# Side-chain swaps in a nanobody against DinB

A tryptophan on a loop of the damage-inducible protein DinB was the landmark of this site, with side chains from two nanobody loops resting against it. All structures and outcomes here were computed with a structural model, so they are plausible predictions that no experiment has checked.

Target sequence: MINQSLLPELKHEAASTRKMLERVPFDKWSWKPHEKSMSLGDLATHVADLVNWTAFTIGTDEINWAEFKYNPPVPNSTEDLVAIAQKNEDASIAAMEAASDAQLMQPWTMRNGEAVFFTMPRVAVIRTFAMNHLVHHRGQLSVYLRLLGVPVPGMYGPTADES

Starting nanobody: QVQLQESGGGLVQPGGSLRLSCAASGFTILKYMMSWVRQAPGEGREWVSFIMPGDDDAYYADSVKGRFTIARDNVKNTLYLLMDSLKSDDTAVYYCAKLGSFGYPDSPSYWGQGTQVTVSS

Predicted structure:
């Protein structure tokens, strides 16, 4: 069962993500490490939002950017940010728990109107856009926390702040 | 209001290089998935490349992989397509497009007006 191999990873990564987001200092929301970088708030919100990719991919057959409508979360506090991530985590865990191998192997399409960007199995989309990108951006967020003098939580082992 | 304005197209010899630019206003390109799409005469639209919000993670059509590079300058709010080793098959009108992402403002995709690239044999 594909979902049985992915669920432990999803649960662990989502919990680790909430642990990182809990450290985000809301009073530094607009801070950037460089003028070309995302602000802390934009990066943290993006990380929280990436948790939702698993649920969205399982629950749909495509994304068509020409028709896609979404309202971005606008966190008003770090607690609000973490609540957004928790909601996304709960949805993604529930969707993965219910997903059959057949559903996870079905094609999923990303397009903008007529222009098809790709079609590939849902499991491949989840691996690329939900799991790999989450870990990548969360790693960037840990550097932001270090630069701001905020203790960095352990993810896969100890940090200088957590043995 | 969202506006996208492409430039940098032109006539080039096979094997040549061009840099296309897409100046964006009315939104911050760093927050959105951005893409390049092209349309050759008598054909449908073909995606070329897209770049994810917040980083330089970029994806390419097989026909351009290794030759084209999508990039953005978040200070100038400008998307680029760096095209190397151009072939006659690359002749098309190139469009810049703003796409959405989860957690960002609800908006449809927007297209620029396009810039012509002609690779003469």

Residues are numbered sequentially along each chain, not by an antibody scheme. The tryptophan, DinB's W65, met the binder's M33, L99 and S109. Nearby, the binder's F102 lay against target W53, F56 and F68, while its CDR2 loop covered the helix bearing target F129 and H133. Each step made one swap in the parent sequence, meaning the best design up to that point.

## Step 1: D106W

Swapping D106 in CDR3 for tryptophan decreased predicted affinity. The aspartate had only grazed target Y70 and N71, and the variant could not be placed reliably. A bulky indole may have been hard to fit beside this target loop.

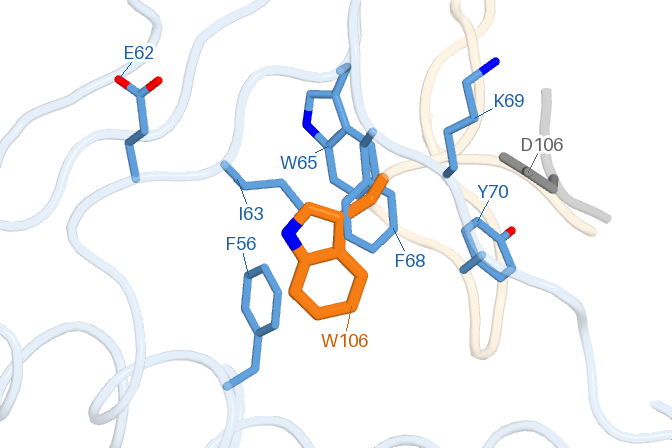
D106W laid onto the earlier pose, with the old side chain gray, the new one orange and target residues, including F68 and Y70, blue. Only one of the repeated predictions is pictured each time, with dashes for its possible hydrogen bonds; the text counts only contacts that most of the models share.

## Step 2: Y32W

Y32W, in CDR1, ranked worse than the parent sequence. The tyrosine had made no consistent contact with DinB, and the variant's binding position was uncertain, so contacts did not explain the loss.

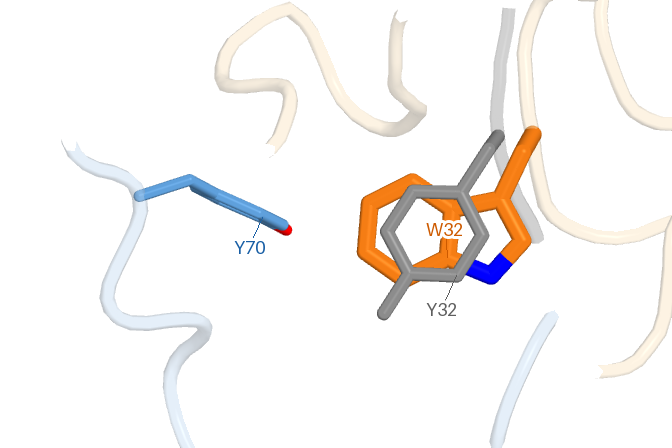
Y32W shown with target Y70.

## Step 3: G100A

With G100A in CDR3, predicted affinity fell. The glycine had brushed target W65, and the alanine variant gave no dependable pose. The loop may have lacked room for a methyl group, or needed a backbone shape that favors glycine.

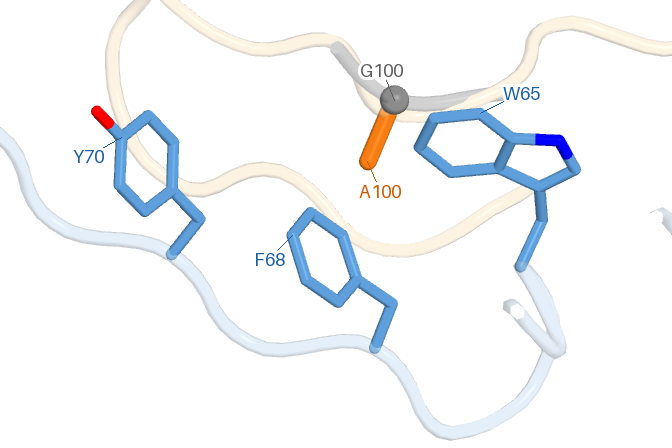
G100A with target W65, F68 and Y70.

## Step 4: Y104F

The CDR3 swap Y104F ranked far better and entered the parent sequence. Tyrosine had only skimmed target M38, D42, Y70 and P72, whereas phenylalanine packed against the target helix at D42 and T45. Removing the hydroxyl probably let the ring settle without burying a polar group.

Its neighbors adjusted too. Binder F102 moved its backbone hydrogen bond from target D49 to H46 and left target F56. Binder P108 reached target K69, while binder F50 lost touch with target M110.

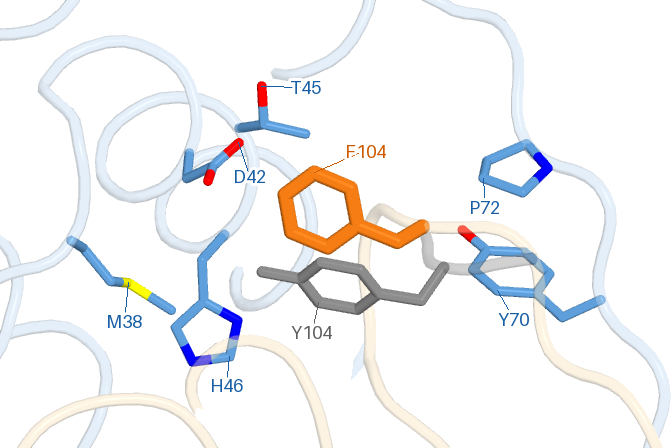
Y104F with target M38, D42, T45 and H46.

## Step 5: S35Y

Predicted affinity dropped sharply with S35Y, at the end of CDR1. The small serine had been just within reach of target F117, and the variant had no reliable placement. A tyrosine ring plausibly crowded the binder side chains gathered around that phenylalanine.

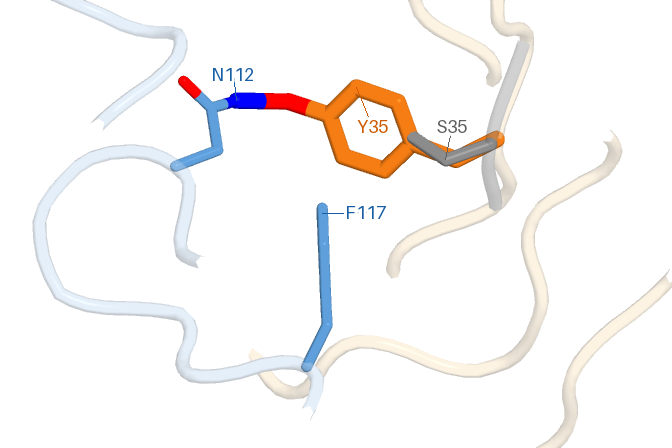
S35Y with target N112 and F117.

## Step 6: L99I

L99I, in CDR3, ranked far worse. Isoleucine touched the same target residues as leucine: W65, N112 and F117. The losses lay elsewhere, as binder K31 stopped packing against target D42, and target H46 lost both its contact with binder P53 and its hydrogen bond to binder F102. Branching closer to the backbone may have shifted how the whole nanobody sat.

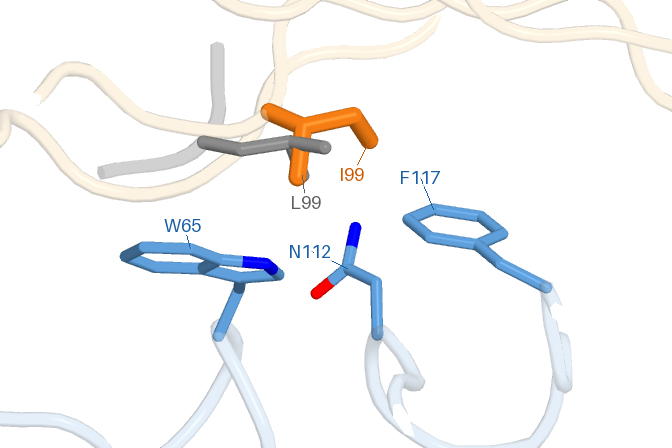
L99I with target W65, N112 and F117.

## Step 7: K31H

Replacing K31 in CDR1 with histidine greatly decreased predicted affinity. The lysine had lain against target D42 and formed a salt bridge with it. No trustworthy pose emerged for the variant, but histidine, shorter and mostly neutral, was unlikely to preserve that charge pair.

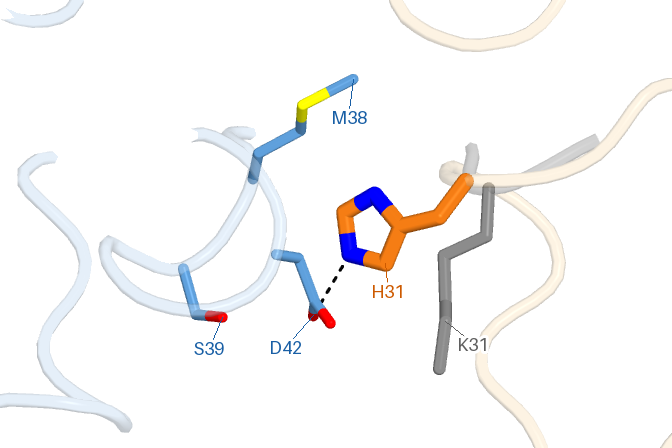
K31H with target M38, S39 and D42.

## Step 8: D55H

In CDR2, D55H ranked far worse than the parent sequence. The aspartate had hydrogen-bonded to target Q140, and the variant's placement was unresolved. A compact carboxylate probably suited this histidine-rich target helix better than another imidazole ring did.

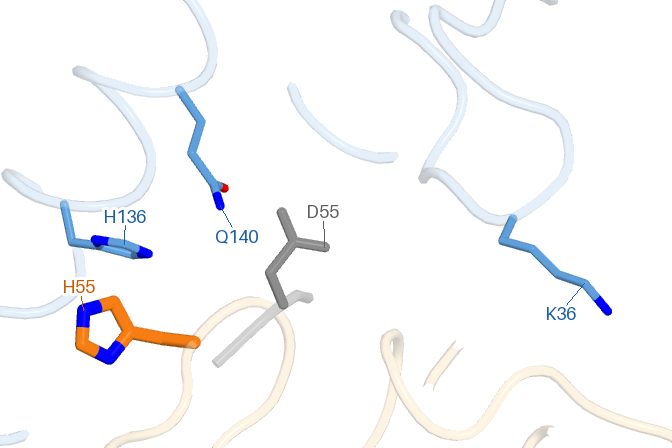
D55H with target K36, H136 and Q140.

## Step 9: D106L

D106L brought a large decrease in predicted affinity. By now this CDR3 aspartate rested on target Y70 and shared a backbone hydrogen bond with it. The leucine variant, like the tryptophan one, could not be positioned with confidence, suggesting that hydrophobic bulk fitted poorly here.

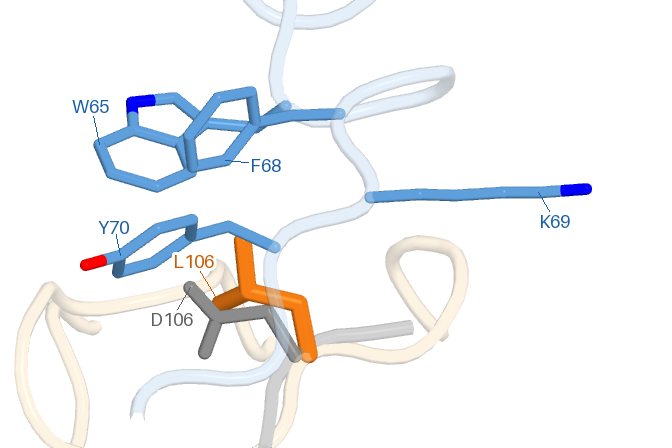
D106L with target F68, K69 and Y70.

## Step 10: P108G

Predicted affinity increased with P108G in CDR3, and the swap was carried forward. Proline had leaned on target K69, whereas glycine made a backbone-to-backbone hydrogen bond with target F68. Glycine has the amide hydrogen and flexibility that proline lacks, and either could have enabled the pairing. Binder D55 also gained a hydrogen bond to target H137, and binder F102 reached target N52, though binder D106 stopped packing against target Y70.

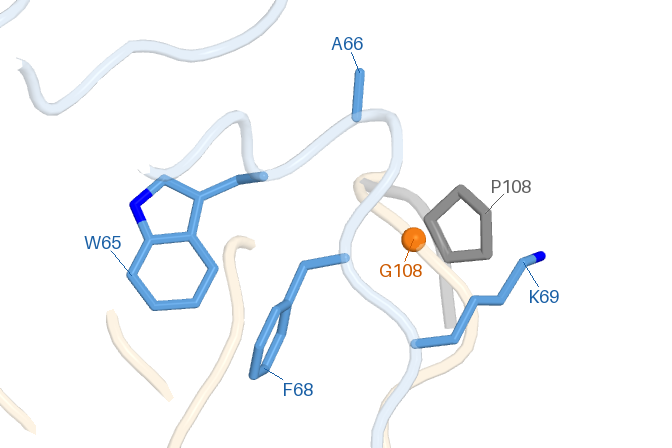
P108G with target W65, F68 and K69.

## Step 11: S107N

S107N, in CDR3, left the ranking about the same and was not kept. The serine had a backbone hydrogen bond with target K69, while asparagine found no lasting partner, and binder M52 slipped off target H133. Those contacts apparently contributed little.

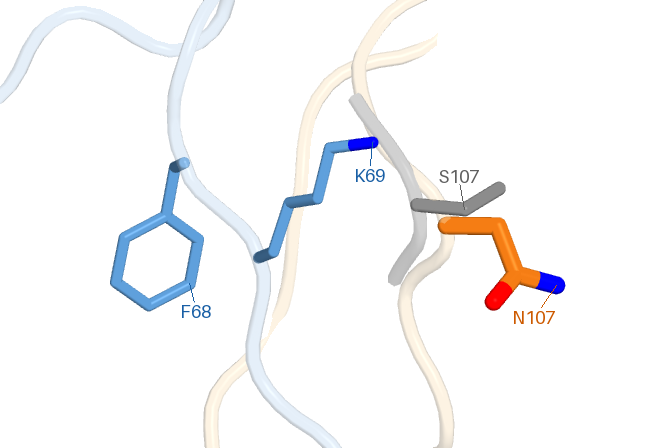
S107N with target F68 and K69.

## Step 12: D106G

D106G greatly increased predicted affinity and joined the parent sequence. Glycine gave up the aspartate's contact with target F68 but kept the backbone hydrogen bond to target Y70. Elsewhere, binder D55 switched from target H137 to Q140, and binder S107 lost its bond to target K69.

Taken with tryptophan and leucine, this suggested that position 106 worked through its backbone. Removing the side chain may have eased the turn in CDR3 or spared the cost of burying a charge.

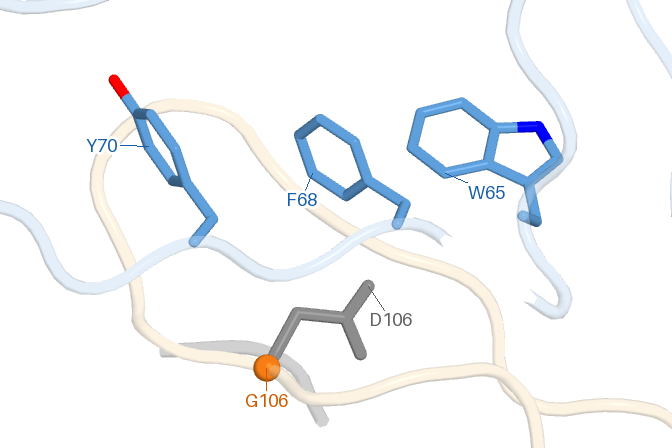
D106G with target W65, F68 and Y70.

## Step 13: L30G

The CDR1 swap L30G ranked far worse. Leucine had covered target S37 and M38, but glycine scarcely reached the methionine. Among other shifts, binder F104 left target T45 and met M38, and binder F50 lost target F118. The leucine's nonpolar bulk seemed to anchor this edge of the interface.

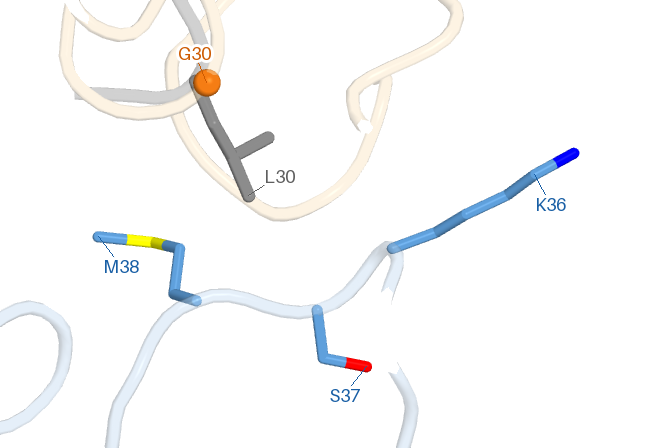
L30G with target K36, S37 and M38.

## Step 14: D57T

Changing D57 in CDR2 to threonine lowered predicted affinity. Threonine still touched target H133 but lacked the aspartate's hydrogen bond to it, a likely cause of the decline. Packing was also lost at target F117, M110 and T45.

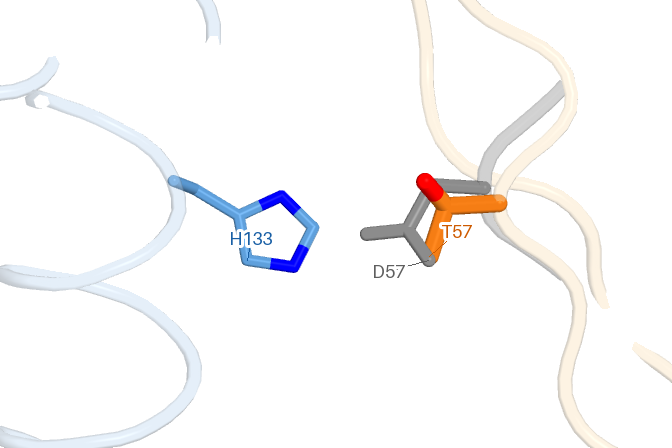
D57T with target H133.

## Step 15: G108D

With G108D in CDR3, the design ranked far worse. Aspartate formed a salt bridge with target K69 in place of glycine's backbone bond to target F68. Although binder S107 picked up a bond to that phenylalanine, binder G106 and F102 lost their backbone bonds to target Y70 and H46. The new charge pair apparently could not repay the disturbed backbone pairing.

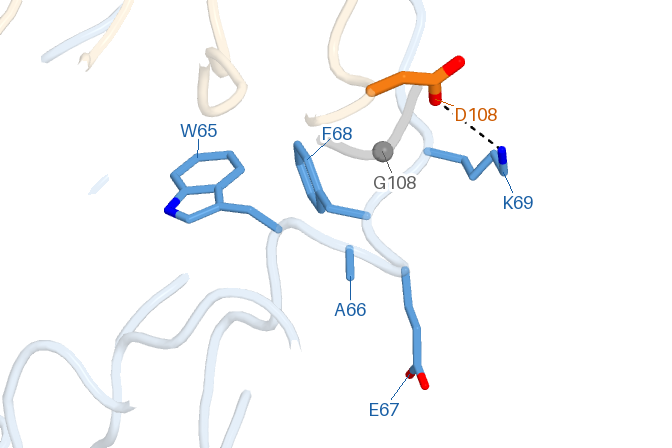
G108D with target E67, F68 and K69.

## Step 16: S107E

Predicted affinity was essentially unchanged by S107E, so the parent sequence stood. Serine and glutamate both made only glancing contact with target F68 and K69, consistent with a CDR3 side chain that faced mostly into solvent.

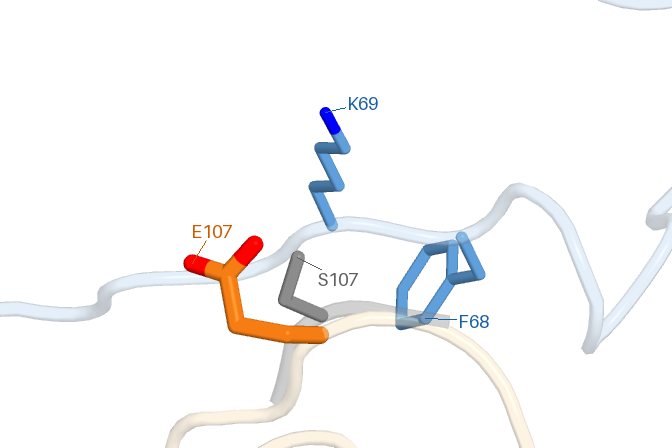
S107E with target F68 and K69.

## The final design: Y104F, D106G and P108G

The best design carried these three CDR3 swaps and ranked far better than the start, with a confidently predicted interface.

Final sequence: QVQLQESGGGLVQPGGSLRLSCAASGFTILKYMMSWVRQAPGEGREWVSFIMPGDDDAYYADSVKGRFTIARDNVKNTLYLLMDSLKSDDTAVYYCAKLGSFGFPGSGSYWGQGTQVTVSS

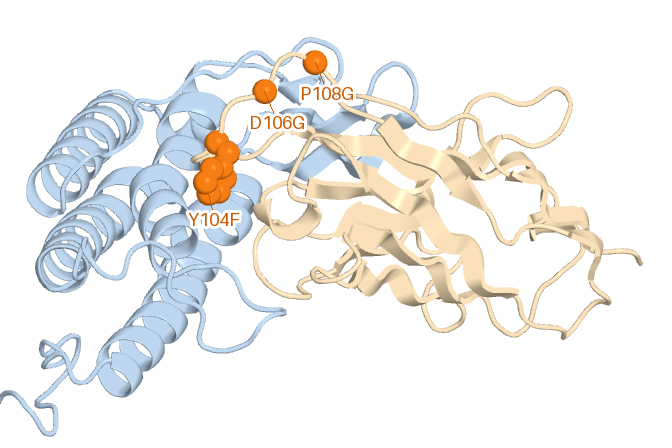
The whole final complex, with DinB pale blue, the nanobody pale orange and the Y104F, D106G and P108G positions as orange spheres.

## What DinB wants from a binder

The predictions favored a CDR3 that paired its backbone with DinB's tryptophan loop, with binder G106, G108 and S109 bonded to target Y70, F68 and W65, respectively. Glycine was the best residue tried at 106 and 108, while 107 tolerated other polar side chains. Phenylalanine suited binder position 104, against target D42 and T45, and the unvaried binder F102 sat among the target's aromatic rings.

Around that loop, the predictions favored leucine at binder positions 30 and 99 for packing, lysine at 31 to pair with target D42, and aspartates at 55 and 57 to hydrogen-bond along target H133, H136 and Q140. They argued against enlarging binder positions 32, 35 and 100, and against isoleucine at 99, hydrophobic bulk at 106, or a salt bridge at 108 gained at the expense of backbone hydrogen bonds.